The starting design was a 120-residue nanobody, modelled against a DUF2314 domain-containing protein from an unclassified Caudoviricetes virus. All structures and binding effects described here were computed, and none was measured. Residues are numbered sequentially along each chain, without an antibody numbering scheme.

Target sequence: MLRQKISFINGEEMNRLHPATFEIPSENFRRNVPDGAYVKVGLKKEGEMSERFWAKVTKSRVVDGNIRYEAEVSNDLVFYNYKFGDKIGFGPENVLGYTEN

Starting binder: QVQLVESGGGLVQAGGSLRLSCAASGSISNIFAMGWYRQAPGKQREVVATSFSGRITYYADSVKGRFTISRDNDKNTVDLQMNNLKPEDTADYYCRALIEPSAVKLKDYWGQGTQVTVSS

In silico complex, binder last:
Amino acid sequence: MLRQKISFINGEEMNRLHPATFEIPSENFRRNVPDGAYVKVGLKKEGEMSERFWAKVTKSRVVDGNIRYEAEVSNDLVFYNYKFGDKIGFGPENVLGYTEN
Amino acid sequence: QVQLVESGGGLVQAGGSLRLSCAASGSISNIFAMGWYRQAPGKQREVVATSFSGRITYYADSVKGRFTISRDNDKNTVDLQMNNLKPEDTADYYCRALIEPSAVKLKDYWGQGTQVTVSS
């Protein structure tokens, strides 16, 4: 594993490891996020604090059978160098929170 | 449960000003975002301005420099100061709030709207 690499938290993995304490949205929701919706994602780096934040999904696509989302960061991050409006990409496994009407 | 109540709409001549206000009441937790949307007759609803947590604001290009959004976290209000109004600003204006009751959930609330009419 490369040290100092920033990656997205894998919520599916975390929920599997910590089912009583690490809650995530349903698989159906995580695979069907509509454009314009806010989802929560998180960044992590070995030896550093993780940071969870809201992002607005702007586009979804399927690449080799896998869903990928493009989104815009919806806050200035404290522990990582990402700012409001920065573009990010992630998959359903990275969706940690959701908007409920 | 949260309720949003708008006020301040009305009729104004082109070049004039109006101030819209929206107050949120009820079981209010962390407010992630509060803002204003508008819908003109026959058009889709569009964002006008949004105040996000951390004092970040977004403005639609059509209103930049003319409109100013402000939020009061103590009163759970968001105001929209609209200056140099144009006939194309005529619309129903809706308050929206995105509120975090938990670490994993946002709840999306809308007001009933207030009409702004700008005459030429």

The binder's F32 (CDR1), F52 (CDR2) and L98 (CDR3) gathered around target Y38. F32 also touched target W54 and S74, while F52 and I56 met target F84. Binder V104, L106 and D108 in CDR3 made backbone hydrogen bonds along the target strand from Y98 to E100. Salt bridges joined binder E100 to target K40 and binder K105 to target E100.

## Candidate 1: I56→H + A103→E + D108→G

Introducing I56→H + A103→E + D108→G was predicted to improve binding. In CDR2, I56 had rested against target N75, D76 and F84. Histidine kept the latter two contacts and hydrogen-bonded to D76, as an aliphatic side chain cannot. In CDR3, positions 103 and 108 retained their backbone bonds to target K40 and E100, respectively. The gain could not be assigned to any one mutation, and all three were carried forward as the current lead.

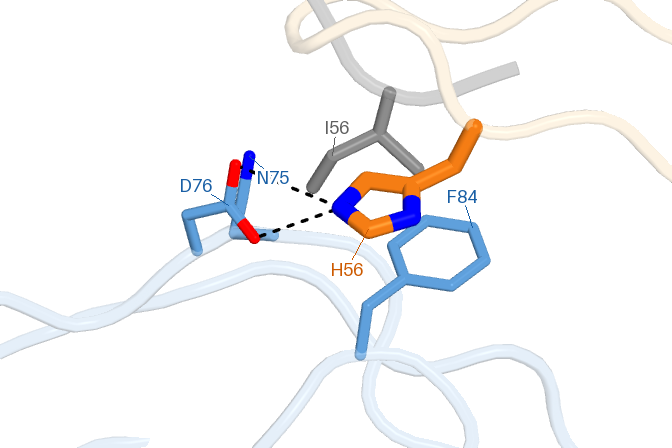
I56→H beside target N75, D76 and F84, with the old side chain in gray, the new one in orange and target residues in blue. Only one of the repeated predictions is pictured each time, with dashes for its possible hydrogen bonds; a bond that most other predictions lack is treated as absent in the text.

## Candidate 2: F32→G

Carrying F32→G, the binder was predicted to interact far more weakly than the current lead. The phenylalanine had lain against target Y38, W54 and S74, and with glycine no reliable binding arrangement emerged. Its ring probably anchored CDR1 on this aromatic patch.

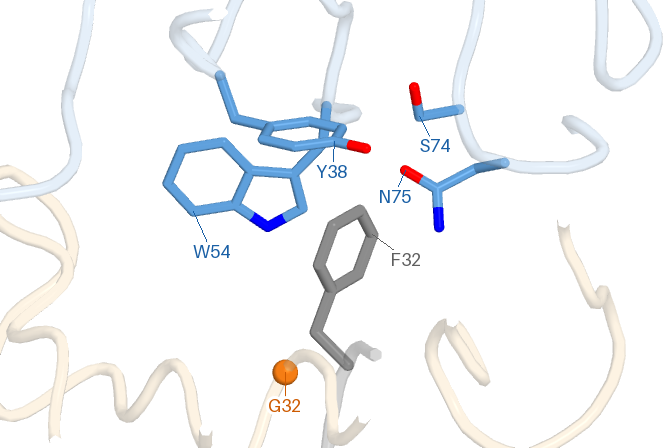
F32→G with target Y38, W54, S74 and N75.

## Candidate 3: V104→T

With V104→T, predicted binding stayed about level. Threonine preserved the backbone hydrogen bond to target Y98, which needs no particular side chain, although neighbouring binder K105 stopped packing against target E100. The lead kept valine.

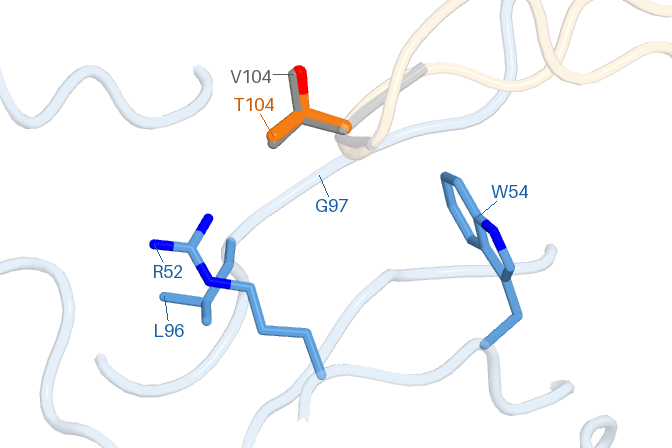
V104→T with target R52, W54, L96 and G97.

## Candidate 4: F32→N + H56→S + E103→A

When F32→N + H56→S + E103→A was introduced, predicted binding weakened sharply, and the complex could not be modelled with confidence. The mutations removed the ring facing target Y38 and W54, shortened the residue facing D76 and F84, and restored the original alanine at 103. Loss of F32 was a plausible cause, given candidate 2, but was not isolated here.

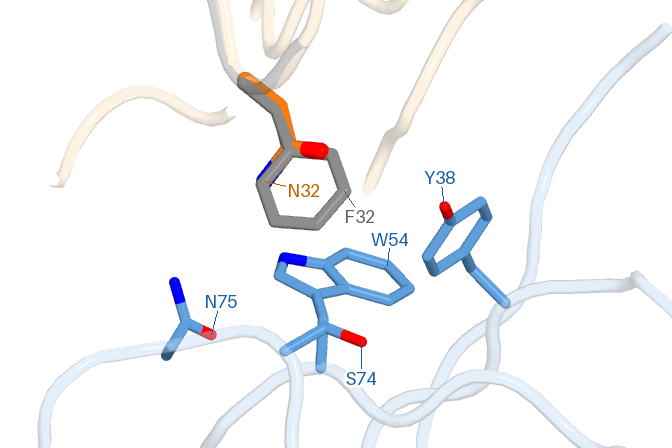
F32→N, with the variant laid onto the earlier design's pose, near target Y38, W54, S74 and N75.

## Candidate 5: L98→N

The binder carrying L98→N formed a weaker modelled interaction than the current lead. Leucine in CDR3 had packed against target Y38, whereas asparagine only grazed target T99. A polar amide was presumably a poorer partner for the tyrosine ring.

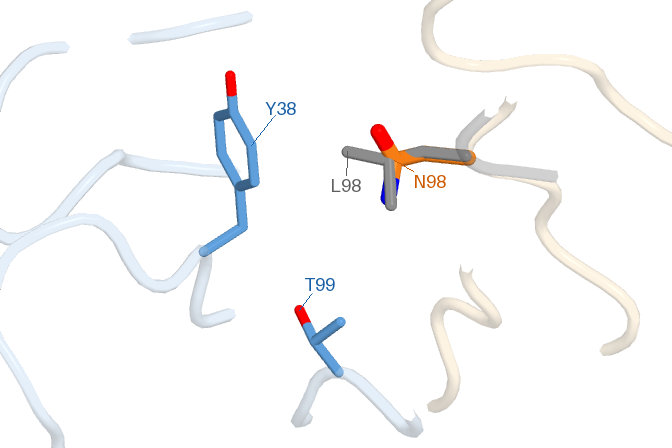
L98→N with target Y38 and T99.

## Candidate 6: F32→N + F52→L + G108→S

Under F32→N + F52→L + G108→S, computed binding fell steeply, with no dependable placement on the target. Both phenylalanines had contacted target Y38, and F52 had also reached F84, while G108 had bonded to target E100 through its backbone. Losing the rings probably mattered, though the individual effects could not be separated.

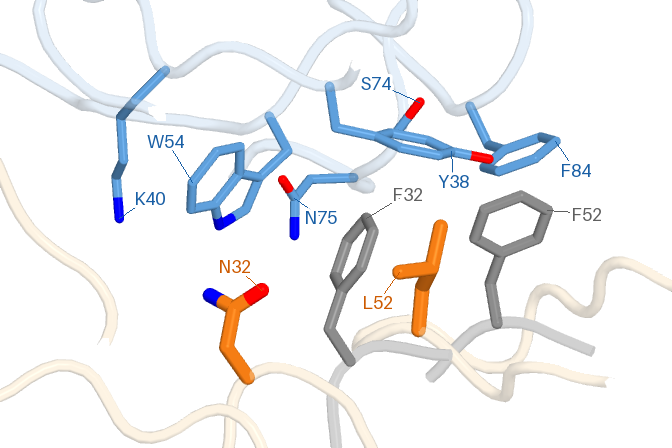
F32→N and F52→L with target Y38, K40, W54, S74, N75 and F84.

## Candidate 7: R96→S

Introducing R96→S was predicted to leave binding about the same. The arginine, at the base of CDR3, had hydrogen-bonded to the backbone of target N101, and the shorter serine made no lasting contact. That bond at the target's C-terminus apparently contributed little. The lead retained arginine.

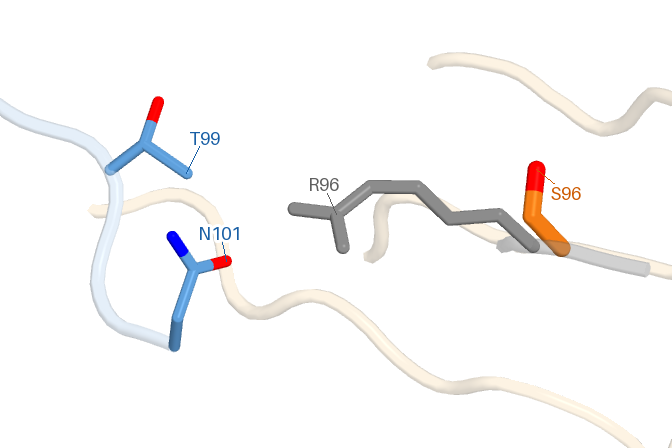
R96→S with target T99 and N101.

## Candidate 8: V104→A

Carrying V104→A, the binder roughly matched the current lead in predicted binding. The backbone bond to target Y98 persisted, and binder G108 gained one to target N101. Alanine was not adopted, but like threonine it suggested that this position worked mainly through its backbone.

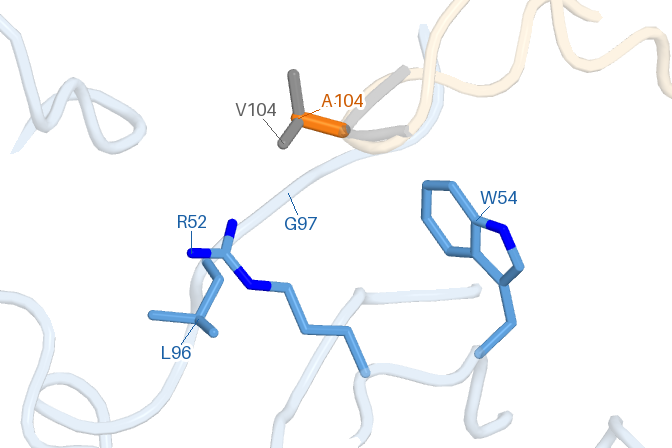
V104→A with target R52, W54, L96 and G97.

## Candidate 9: H56→Y

With H56→Y, predicted binding went down. Like histidine, tyrosine hydrogen-bonded to target D76 and packed against D76 and F84, so the contacts did not explain the decline.

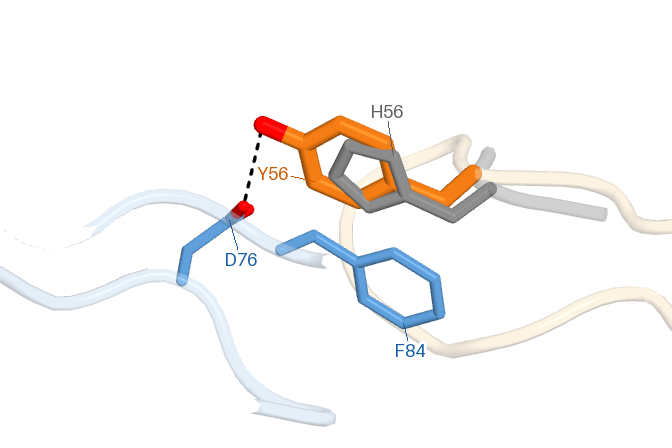
H56→Y with target D76 and F84.

## Candidate 10: H56→F

When H56→F was introduced, modelled binding changed little. Phenylalanine could not hydrogen-bond to target D76, but it lay against N75, D76 and F84. The bond therefore seemed dispensable, and ring size alone was unlikely to explain the tyrosine result. Histidine remained in the lead.

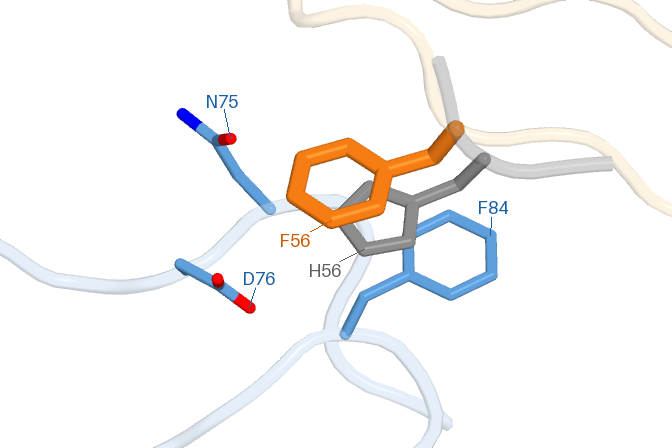
H56→F with target N75, D76 and F84.

## Candidate 11: K105→F

Carrying K105→F, the binder was predicted to hold the target less strongly than the current lead. Both side chains packed against target Y98 and E100, but only lysine formed a salt bridge with that glutamate. The positive charge thus appeared to supply something that aromatic bulk could not.

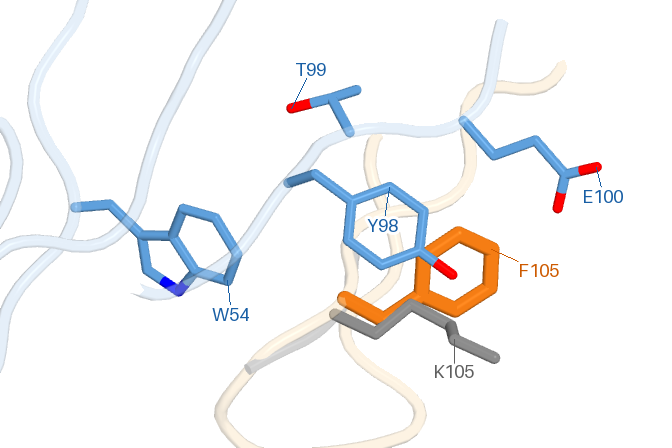
K105→F with target W54, Y98, T99 and E100.

## Candidate 12: A33→M

With A33→M, predicted binding rose. Neither residue made sustained contact with the target, leaving the gain without a direct explanation. Methionine may have supported CDR1 next to binder F32. The mutation joined the current lead.

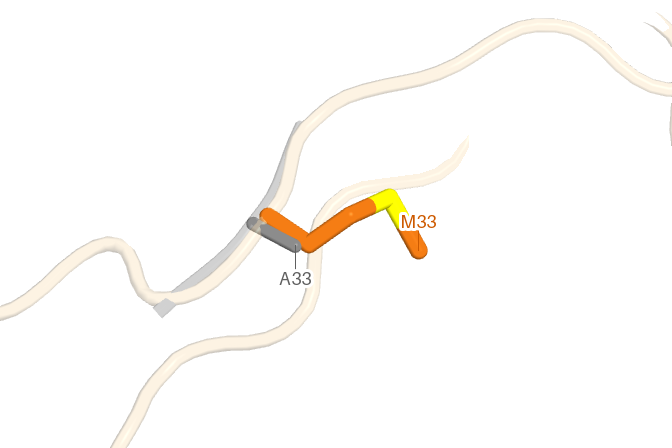
A33→M, with no target residue close enough to be drawn.

## Candidate 13: P101→V

Introducing P101→V was predicted to strengthen binding. Neither proline nor valine at this CDR3 position touched the target steadily. Binder R96 shifted its hydrogen bond from the backbone of target N101 to the side chain, an unlikely explanation given candidate 7. Releasing proline's backbone constraint may instead have let the loop settle better. Valine was carried forward.

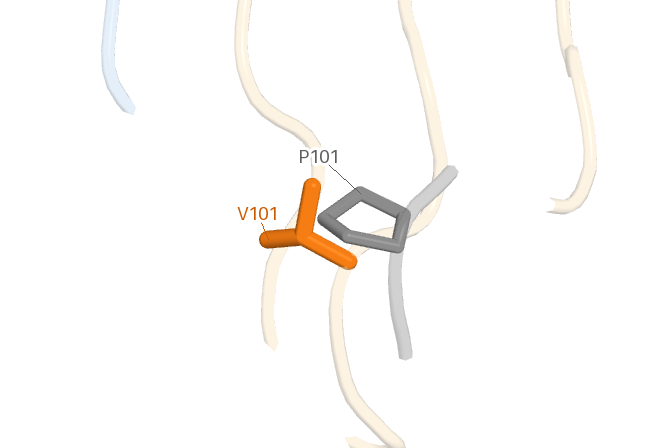
P101→V, with no target residue near enough to be shown.

## Candidate 14: H56→D

The binder carrying H56→D was about equal to the current lead in computed binding. Aspartate still packed against target F84, but replaced the hydrogen bond to target D76 with a nearby like charge. Binder R96 also returned to the backbone of target N101. The expected repulsion brought no evident penalty, further suggesting that pairing with D76 was not essential. Histidine was kept.

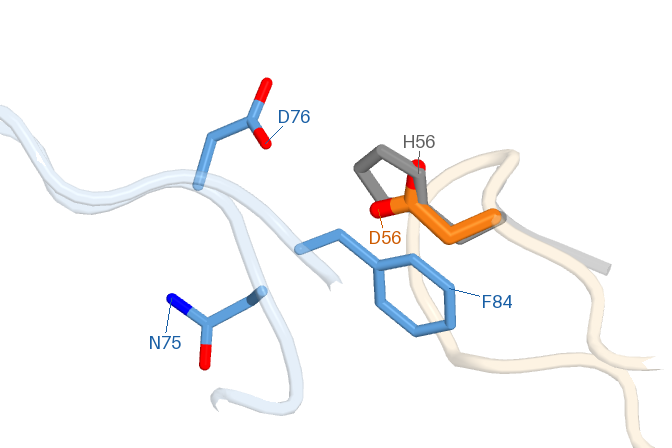
H56→D with target N75, D76 and F84.

## Candidate 15: S53→N

With S53→N, predicted binding held steady. Serine in CDR2 had only brushed target N75, and asparagine similarly brushed D76. Both probably sat too near the rim of the interface to matter, and the lead was unchanged.

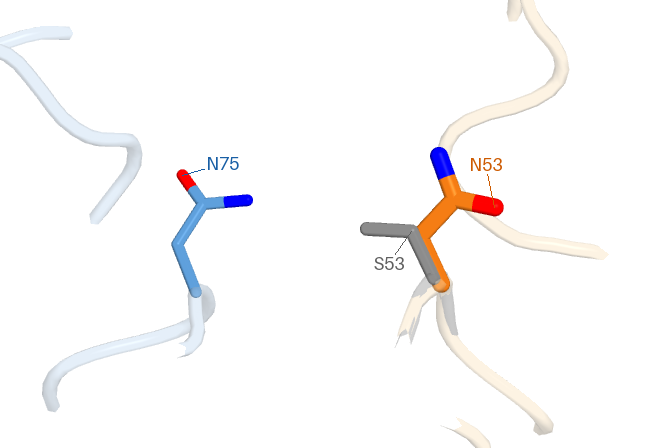
S53→N with target N75.

## Candidate 16: F52→G + L98→N + L106→G

When F52→G + L98→N + L106→G was introduced, predicted binding weakened greatly. Position 52 lost target Y38 and scarcely reached F84, although binder N98 did pack against Y38 this time. G106 kept the backbone bonds to target Y98 and E100 but lost leucine's contacts with W54 and T99. Binder F32 also came away from target Y38 and S74. The mutations could not be weighed separately, but strand pairing seemed insufficient without the surrounding hydrophobic packing.

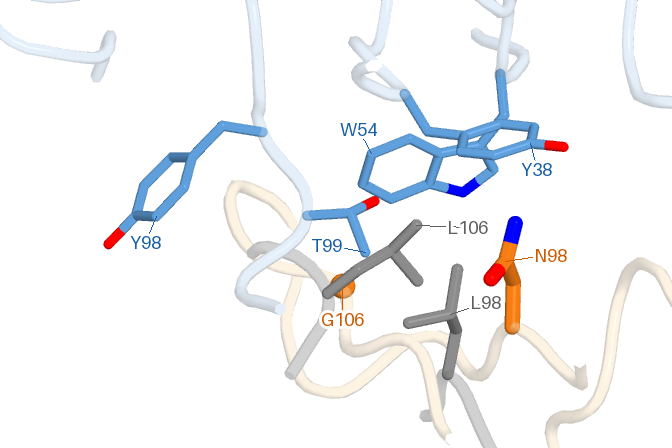
L106→G and L98→N with target Y38, W54, Y98 and T99.

## The final design

The best design overall was candidate 13, carrying A33→M + I56→H + P101→V + A103→E + D108→G. It was predicted to bind far better than the start, with a confidently modelled interface. In that model, binder E103 also formed a salt bridge with target R52, and binder V104 touched target E23.

Final binder: QVQLVESGGGLVQAGGSLRLSCAASGSISNIFMMGWYRQAPGKQREVVATSFSGRHTYYADSVKGRFTISRDNDKNTVDLQMNNLKPEDTADYYCRALIEVSEVKLKGYWGQGTQVTVSS

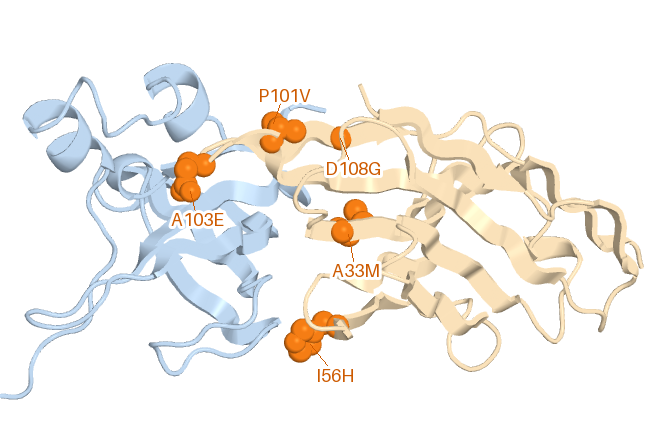
The whole final complex, with the target in pale blue, the binder in pale orange and the side chains that differ from the start as orange spheres.

## What the target wants

The predictions favored hydrophobic cover for target Y38, W54 and F84, alongside CDR3 backbone pairing with the target strand from Y98 to E100. The clearest side-chain preferences in the binder were an aromatic ring at 32, a nonpolar residue such as leucine at 98, and a positive charge at 105 opposite target E100. Binder F52 and L106 also appeared worth keeping, though they were changed only in combination. Acidic residues at binder 100 and 103 complemented target K40 and R52, but their separate contributions were untested.

Away from direct contact, the predictions favored methionine at binder 33 and valine at 101. They tolerated the substitutions tried at 53, 96 and 104, and accepted histidine, phenylalanine or aspartate at 56. They argued against tyrosine at 56, giving up the charge at 105 and, above all, replacing the large hydrophobic side chains around the target's aromatic patch with small or polar ones.